The target is a PqqD family protein from Sphingomonas, possibly a single domain of it.

Target sequence: MPPTLSDRIVWQDVEGELVLFDLRDEKYHGLNPIASEIWRSIARGEDVDAIVDTLAACHDAPRATVAADVRAFVTQALADGLLEPDDQSR

Starting nanobody (the binder), numbered sequentially along the chain: QVQLQESGGGLVQAGGSLRLSCVASGRISSDDLMVWFRQAPGKERKFVAAIYGEVLRYAESVKGRFTISRDNAKNTVHLQMNSLKPEDTAVYYCHSVDLRARAEYWGKGTQVTVSS

Folding the sequences together gives this model.
Amino acid sequence: MPPTLSDRIVWQDVEGELVLFDLRDEKYHGLNPIASEIWRSIARGEDVDAIVDTLAACHDAPRATVAADVRAFVTQALADGLLEPDDQSR
Amino acid sequence: QVQLQESGGGLVQAGGSLRLSCVASGRISSDDLMVWFRQAPGKERKFVAAIYGEVLRYAESVKGRFTISRDNAKNTVHLQMNSLKPEDTAVYYCHSVDLRARAEYWGKGTQVTVSS
Repeated sequence: MPPTLSDRIVWQDVEGELVLFDLRDEKYHGLNPIASEIWRSIARGEDVDAIVDTLAACHDAPRATVAADVRAFVTQALADGLLEPDDQSR
Repeated sequence: QVQLQESGGGLVQAGGSLRLSCVASGRISSDDLMVWFRQAPGKERKFVAAIYGEVLRYAESVKGRFTISRDNAKNTVHLQMNSLKPEDTAVYYCHSVDLRARAEYWGKGTQVTVSS
């Protein structure tokens, strides 16, 4: 059950890194390169396993480490309101 | 270095329509984020609609009634406001955000007053 991007967030790719603007709070968020890739994958509608697989392959990194990083990003982004939980919460 | 000027505000009866325009003096990219905000008397400024490339965003309170669009040839952003309600009464501000430079510009605002 992948999270979705909050409607209040817009973003632009700035040389491989995303800069997000929160339309509600009028605040910027800069994403580091890894966080930017996670964000792009979520924007494409990919589930967590697909995001982890893509990142592990692209960065030649242990899948378990990548899974932990993806989970940490999603948890923080939900807390910050950048992501919304899946409305299929049942 | 970018100046924004809104126009098209005025007094309108509930159920009516207005079209706001925001003209930029200076170069803006079609990739720049352009936003309409509004501020009712005594209230916080609130997001109304945004356009960024082909991406459109709307506040829930205006979905289906307002349409944002951009005319890049004229360096202009429009807000078509239909089915206006008294709660839409506010000063409407045009806002430009260059995410690359983290630079932002505000217009002076245009008053929209919707009478019941």

All structures and binding effects described here come from computational prediction, and none has been measured.

## Ala50Leu

What does Ala50Leu, in the binder's CDR2, do to the starting design?

It is predicted to be deleterious and is dropped. Neither the starting design nor the mutant can be placed reliably on the target, so no contacts explain the cost of the larger side chain.

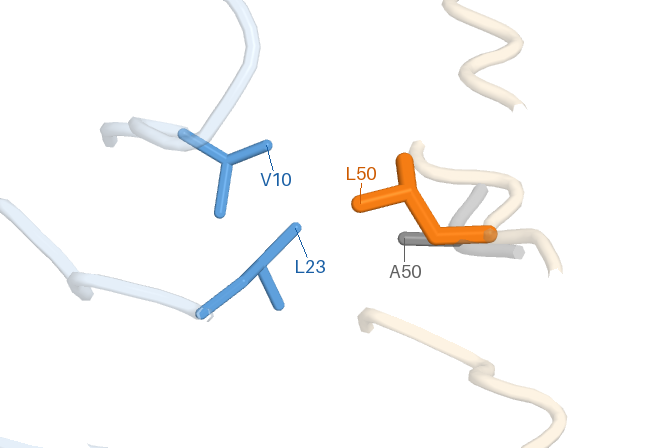
Ala50Leu is shown with the target's Val10 and Leu23, with the old side chain in gray, the new one in orange and target residues in blue. Dashes in these pictures mark polar contacts in a single prediction; only those that persist from model to model count as bonds in the text.

## Tyr52Glu and Arg102Phe

How does the binder fare with Tyr52Glu in CDR2 and Arg102Phe in CDR3?

The mutant ranks lower than the starting design, which is kept. The pair adds a negative charge and removes a positive one, but the binding geometry stays uncertain and neither substitution can be singled out.

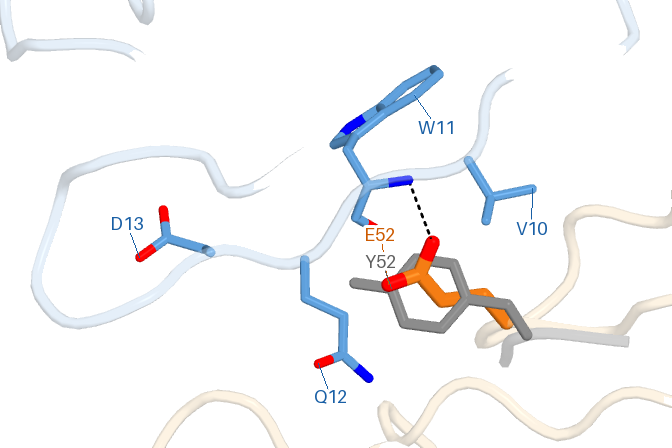
Tyr52Glu is shown with the target's Val10, Trp11, Gln12 and Asp13.

## Leu99Phe and Arg100Tyr

What comes of placing two aromatic rings in CDR3 with Leu99Phe and Arg100Tyr?

The pair is predicted to be neutral, and the starting design stays. There is still no dependable model of the complex, so the tie says little about what either position prefers.

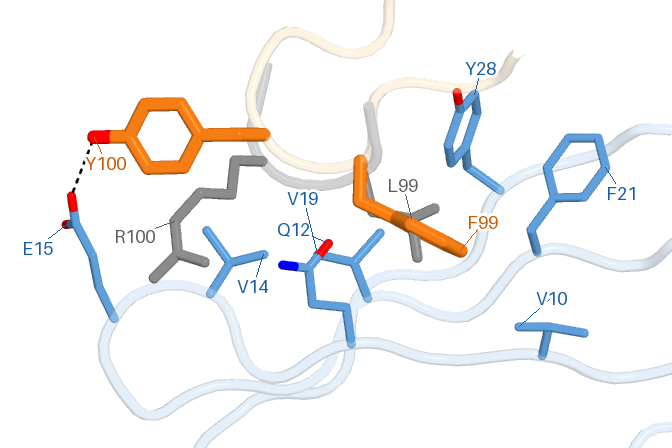
Leu99Phe and Arg100Tyr are shown with target residues including Gln12, Val14, Phe21 and Tyr28.

## Tyr52Thr and Val97Ile

What is the effect of combining Tyr52Thr in CDR2 with Val97Ile in CDR3?

This mutant outperforms the starting design in silico and becomes the best design so far. A credible binding mode now appears. The binder's Thr52 grazes the target's Val10, Trp11 and Gln12, while its Ile97 rests against the target's Phe21 and Tyr28. Removing a bulky ring may let CDR2 approach that strand, and isoleucine suits an aromatic surface, but this mutant cannot separate the two effects.

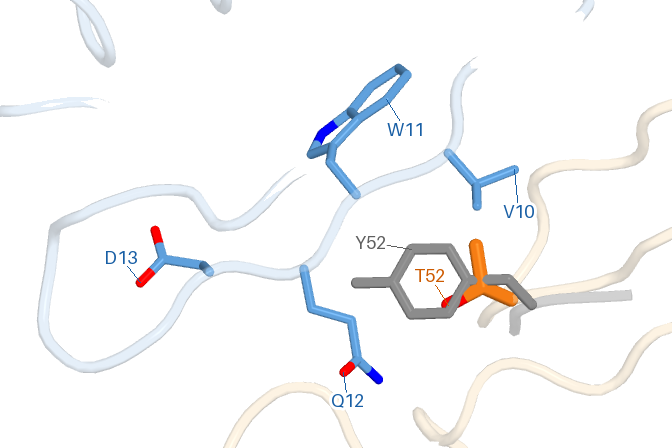
Tyr52Thr is shown with the target's Val10, Trp11, Gln12 and Asp13.

## Arg57Thr and Leu99His

How do Arg57Thr in CDR2 and Leu99His in CDR3 affect the ranking?

The mutant ranks far lower and is discarded. The binder's Arg57 was hydrogen-bonding to the backbone of the target's Asp7 and Ile9 and lying against Asp7, Val10 and Leu23. The binder's Leu99 was nestled among the target's Trp11, Gln12, Val19 and Tyr28, with a backbone hydrogen bond to Gln12. After the changes, no reliable binding mode remains. Threonine lacks arginine's reach and histidine is more polar than leucine, so either could be responsible.

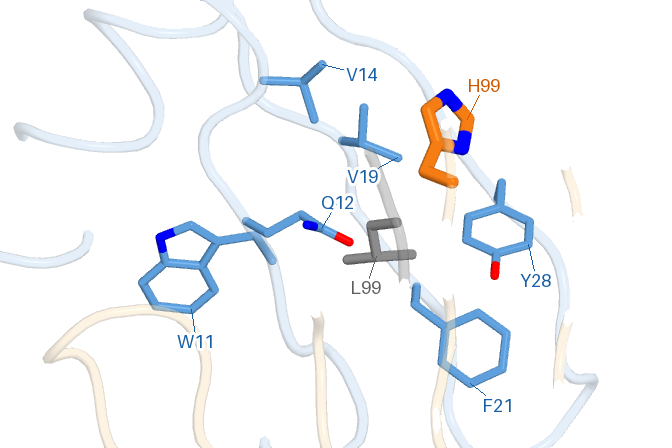
Leu99His is shown with target residues including Trp11, Gln12, Val19 and Tyr28.

## Ala101Ser

What happens when Ala101Ser adds a hydroxyl group to CDR3?

The substitution is predicted to be beneficial and joins Thr52 and Ile97 in the best design so far. Neither alanine nor serine makes a lasting contact with the target, and the binder's Leu99 even loses touch with the target's Val19. The contacts do not explain the gain, though an effect on loop shape is possible.

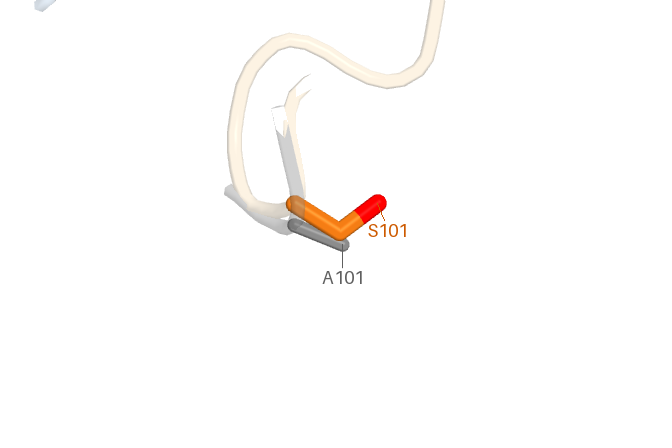
Ala101Ser is shown with no target residue close enough to be drawn.

## Glu104Trp

How does the design respond to Glu104Trp in CDR3?

It underperforms by a wide margin in silico, so glutamate stays. The binder's Glu104 forms a hydrogen bond with the target's Tyr28, and with tryptophan the complex can no longer be modelled with confidence. A carboxylate is a good acceptor for a tyrosine hydroxyl. The large indole cannot fill that role and may also crowd the site.

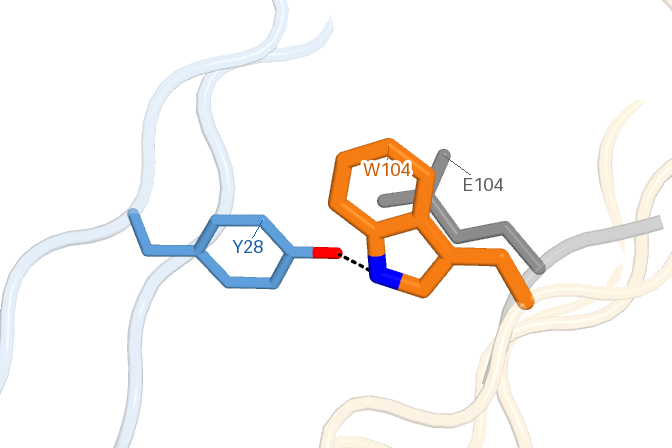
Glu104Trp is shown with the target's Tyr28.

## Thr52Leu

What does Thr52Leu in CDR2 do to predicted binding?

The mutant ranks far higher and becomes the best design so far, carrying Leu52, Ile97 and Ser101. The binder's Thr52 had been leaning on the target's Val10, whereas Leu52 lies against the target's Gln12. Leucine's longer, nonpolar side chain probably fits this stretch of strand more snugly, since even polar glutamine offers methylene groups to rest on.

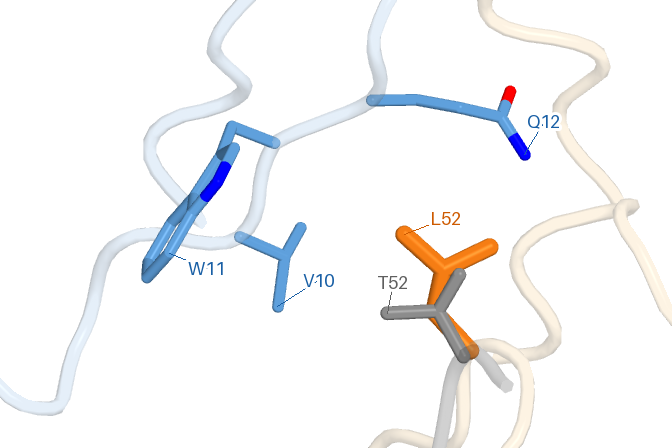
Thr52Leu is shown with the target's Val10, Trp11 and Gln12.

## Arg102Asp

What follows from reversing a CDR3 charge with Arg102Asp?

The substitution is predicted to be strongly deleterious and is not kept. The binder's Arg102 lies against the target's Tyr28, which Asp102 only brushes. Arginine's long chain and flat, positive end suit an aromatic ring, while short, negative aspartate likely covers it poorly.

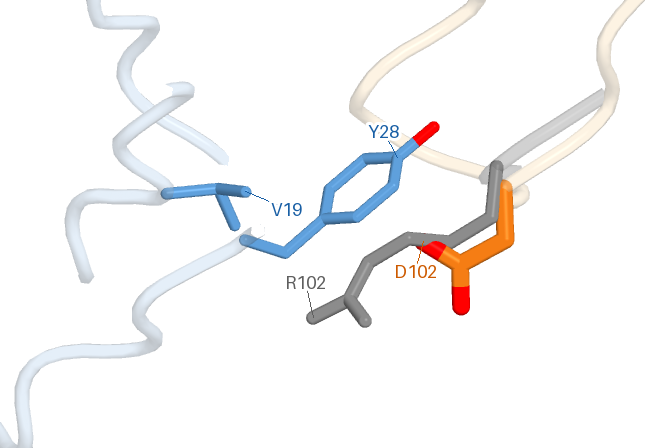
Arg102Asp is shown with the target's Val19 and Tyr28.

## Leu99Trp

How does enlarging a CDR3 side chain with Leu99Trp turn out?

The mutant ranks far lower, and leucine is retained. The binder's Leu99 contacts the target's Trp11, Gln12, Phe21 and Tyr28. Tryptophan gives up Tyr28 but adds Val10 and Val19.

Polar links also disappear elsewhere: the binder's Asp31 loses its backbone hydrogen bond to the target's Gln12, the binder's Arg57 its bond to the target's Ile9 backbone, and the binder's Lys63 its salt bridge with the target's Asp7. The bulky ring seems to gain local contact by shifting the rest of the binder out of place.

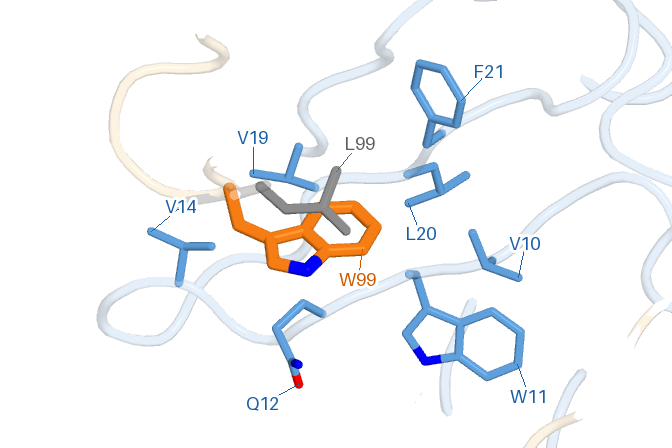
Leu99Trp is shown with target residues including Val10, Trp11, Gln12, Val19 and Phe21.

## Arg102Phe

What does the CDR3 substitution Arg102Phe do on its own?

It is predicted to be neutral, so the best design so far keeps arginine. The binder's Phe102 maintains the contact with the target's Tyr28, and both it and the binder's Leu99 now reach the target's Val19, without a net gain. Taken with the aspartate mutant, this suggests that position 102 needs enough surface to cover the tyrosine but can do without a positive charge.

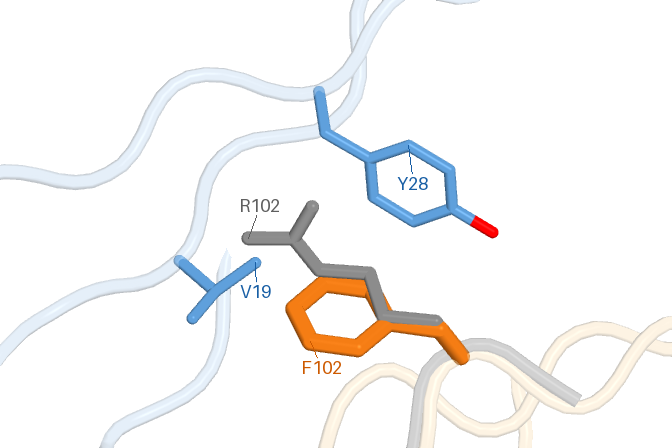
Arg102Phe is shown with the target's Val19 and Tyr28.

## Asp32Val and Ile97Val

Where does a mutant with Asp32Val in CDR1 and Ile97Val in CDR3 rank?

It ranks about level with the best design so far and is not adopted. The binder's position 32 has no persistent target contact with either side chain. Its Val97 still meets the target's Phe21 and Tyr28, while its Leu99 trades the target's Tyr28 for Val19. The hydrophobic contacts appear to rearrange at little cost.

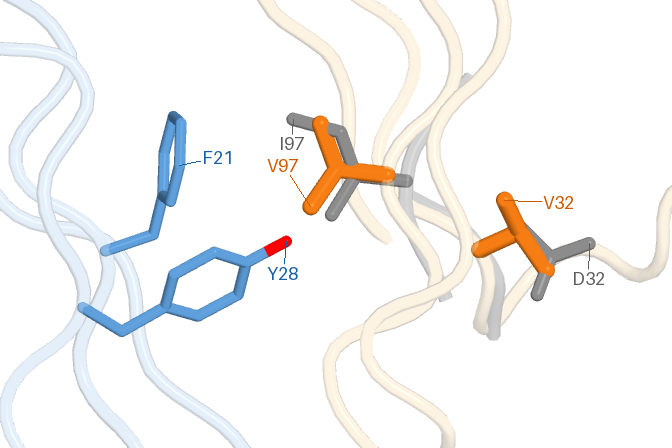
Ile97Val, from the mutant that also carries Asp32Val, is shown with the target's Phe21 and Tyr28.

## Ile97Val

What is the effect of Ile97Val alone in CDR3?

The substitution is predicted to be neutral, and isoleucine stays. The binder's Val97 keeps the target's Tyr28 but loses Phe21, while the binder's Leu99 picks up the target's Val19. Either branched side chain seems adequate. This hints that Tyr52Thr mattered more in the earlier pairing with Val97Ile, although the surrounding design has since changed.

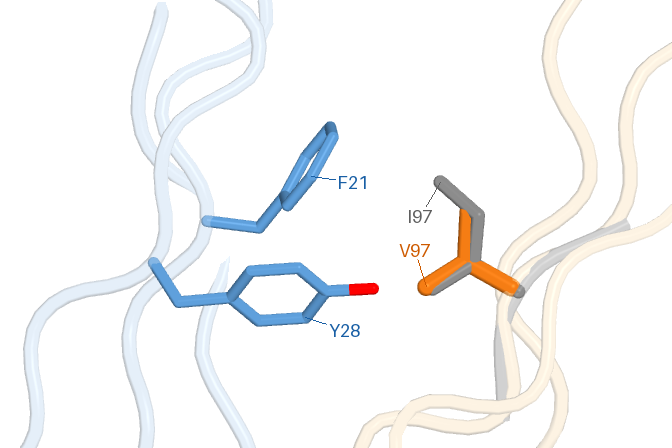
Ile97Val is shown with the target's Phe21 and Tyr28.

## Arg57Tyr

How does the binder fare with Arg57Tyr in CDR2?

The mutant underperforms in silico and is set aside. The binder's Arg57 hydrogen-bonds to the backbone of the target's Asp7 and Ile9 and touches Asp7 and Leu23. Tyrosine rests on the target's Val10 and Leu23 but makes neither bond. Nonpolar contact apparently cannot make up for losing a long, charged donor that reaches backbone carbonyls.

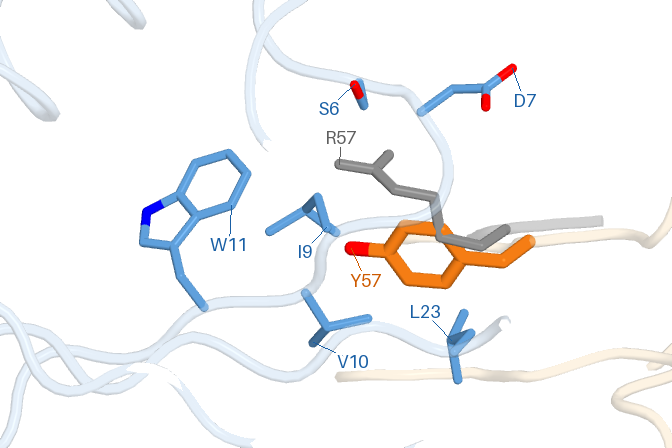
Arg57Tyr is shown with target residues including Asp7, Ile9, Val10 and Leu23.

## Arg57Lys and Arg102Phe

What results from pairing Arg57Lys in CDR2 with Arg102Phe in CDR3?

The combination is predicted to be neutral, leaving both arginines in place. The binder's Lys57 loses the bond to the target's Ile9 but keeps the one to the Asp7 backbone, adds a salt bridge with Asp7, and touches Val10 and Leu23. The binder's Phe102 again covers the target's Val19 and Tyr28, and its Leu99 exchanges the target's Phe21 for Val19. Since Arg102Phe was neutral alone, lysine looks like a workable substitute, probably because it preserves a positive donor on a long chain.

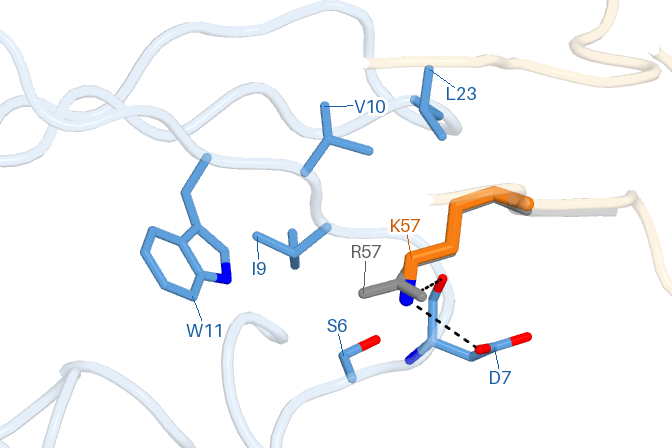
Arg57Lys is shown with target residues including Asp7, Ile9, Val10 and Leu23.

## Leu52Met and Leu99Arg

How do Leu52Met in CDR2 and Leu99Arg in CDR3 change the prediction?

Together they are predicted to be strongly deleterious, and both leucines stay. The binder's Leu52 was touching the target's Gln12, and its Leu99 the target's Trp11, Gln12, Phe21 and Tyr28. The mutant has no well-defined position on the target. Burying a charge in that largely aromatic patch is the likelier problem, but methionine is not tested separately.

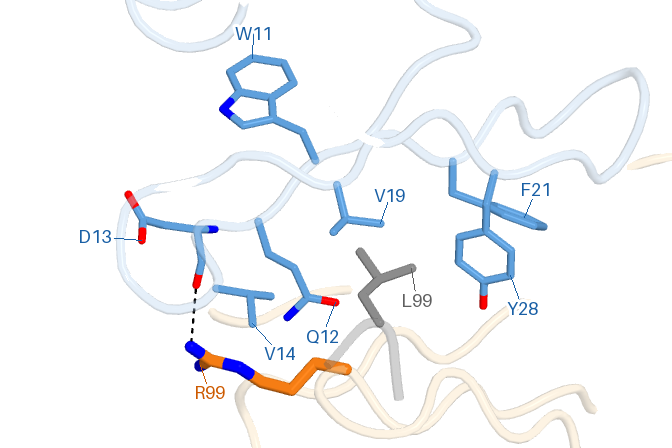
Leu99Arg is shown with target residues including Trp11, Gln12, Phe21 and Tyr28.

## Ala50Val

What happens when Ala50Val adds two methyl groups in CDR2?

The mutant ranks far lower and is dropped. Both alanine and valine touch the target's Leu23, but with valine the binder's Arg57 no longer lies against the target's Asp7 or Leu23. The extra bulk may disturb a tight fit there. Leucine also ranked lower in the starting design, consistent with a site that has room for only a small side chain.

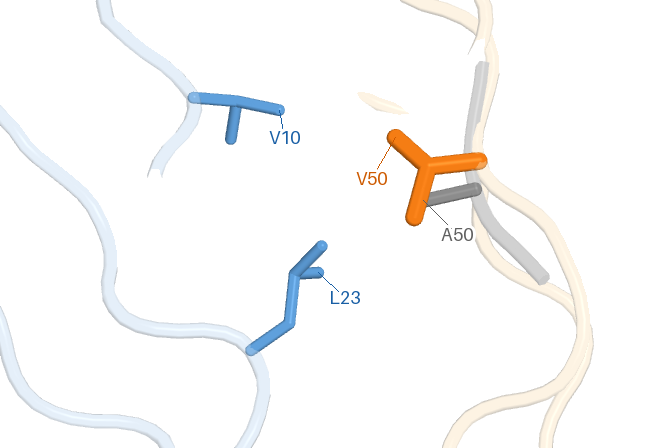
Ala50Val is shown with the target's Val10 and Leu23.

## Leu52Trp

What does an aromatic ring do in CDR2 when introduced by Leu52Trp?

The mutant underperforms heavily in silico, so Leu52 remains. Tryptophan contacts the target's Val10 and Trp11 in place of Gln12. The binder's Asp31 loses its backbone hydrogen bond to the target's Gln12, and the binder's Glu60 comes close to the target's Asp7, bringing two negative charges together. As the starting tyrosine also suggested, a large ring here may keep the binder from seating properly.

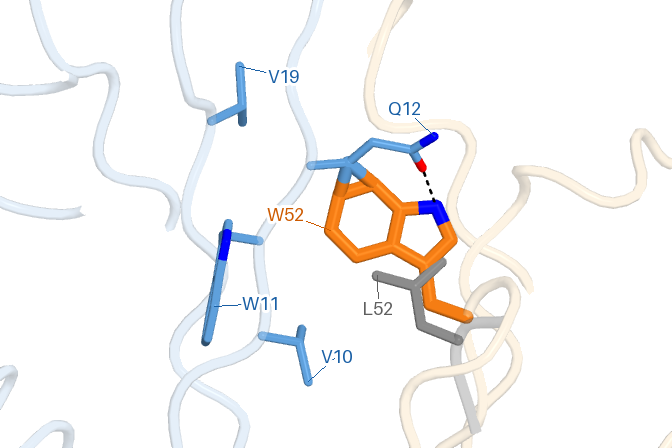
Leu52Trp is shown with the target's Val10, Trp11, Gln12 and Val19.

## Leu99Asp and Arg100Leu

How does the design respond to Leu99Asp and Arg100Leu in CDR3?

The mutant ranks far lower, and neither substitution is kept. The binder's Leu99 had filled the space by the target's Trp11, Gln12, Phe21 and Tyr28, and its Arg100 had rested on the target's Val14. The mutant's binding mode is unresolved. Aspartate is probably too short and too charged for the aromatic patch, though Arg100Leu may share the responsibility.

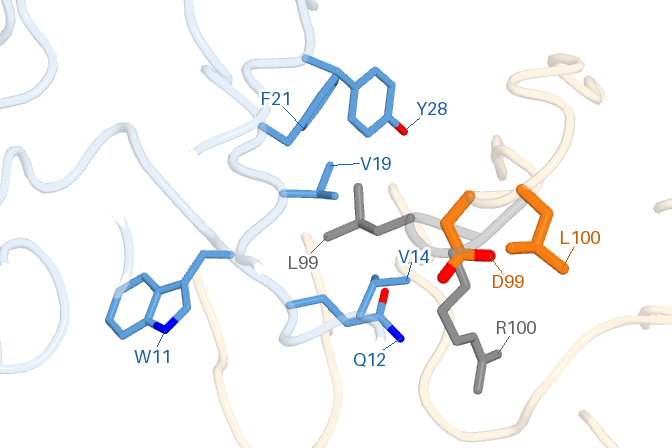
Leu99Asp and Arg100Leu are shown with target residues including Trp11, Gln12, Val14, Phe21 and Tyr28.

## The overall best design

The best design carries Tyr52Leu, Val97Ile and Ala101Ser. It ranks far higher than the starting design, and its interface is predicted with moderate confidence.

Final sequence: QVQLQESGGGLVQAGGSLRLSCVASGRISSDDLMVWFRQAPGKERKFVAAILGEVLRYAESVKGRFTISRDNAKNTVHLQMNSLKPEDTAVYYCHSIDLRSRAEYWGKGTQVTVSS

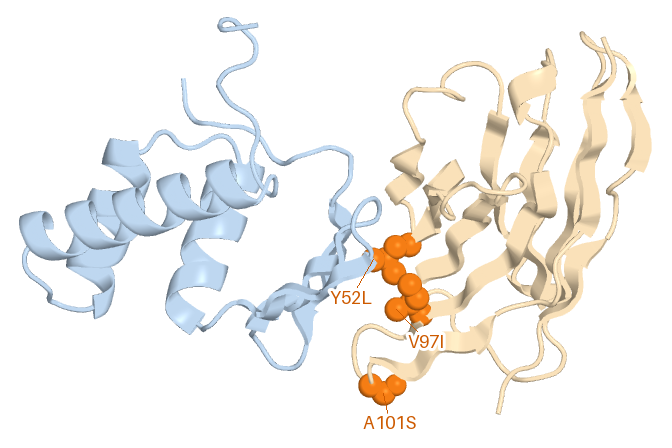
The whole final complex is shown with the target in pale blue, the binder in pale orange and the side chains that differ from the start as orange spheres.

## What the target wants from a binder

The predictions favor close-fitting nonpolar side chains on the target's strands. On the binder, that means leucine at 52 against the target's Gln12, leucine at 99 among the target's Trp11, Gln12, Phe21 and Tyr28, and isoleucine or valine at 97. Arginine or phenylalanine at the binder's 102 covers the target's Tyr28, and a small alanine at its 50 fits the target's Leu23. Serine is favored at the binder's 101 for reasons the contacts leave open.

Polar links complete the modelled interface. The predictions favor arginine or lysine at the binder's 57, reaching the target's Asp7 backbone, and glutamate at its 104, bonding to the target's Tyr28. The binder's Asp31 backbone bonds to the target's Gln12, and its framework Arg45 and Lys63 form salt bridges with the target's Glu26 and Asp7, respectively, though none of these binder positions is varied.

The predictions argue against tryptophan at the binder's 52, 99 or 104, extra bulk at 50, tyrosine at 57 and aspartate at 102. Polar or charged side chains at 99 also look unfavorable, although they are tested only alongside other substitutions.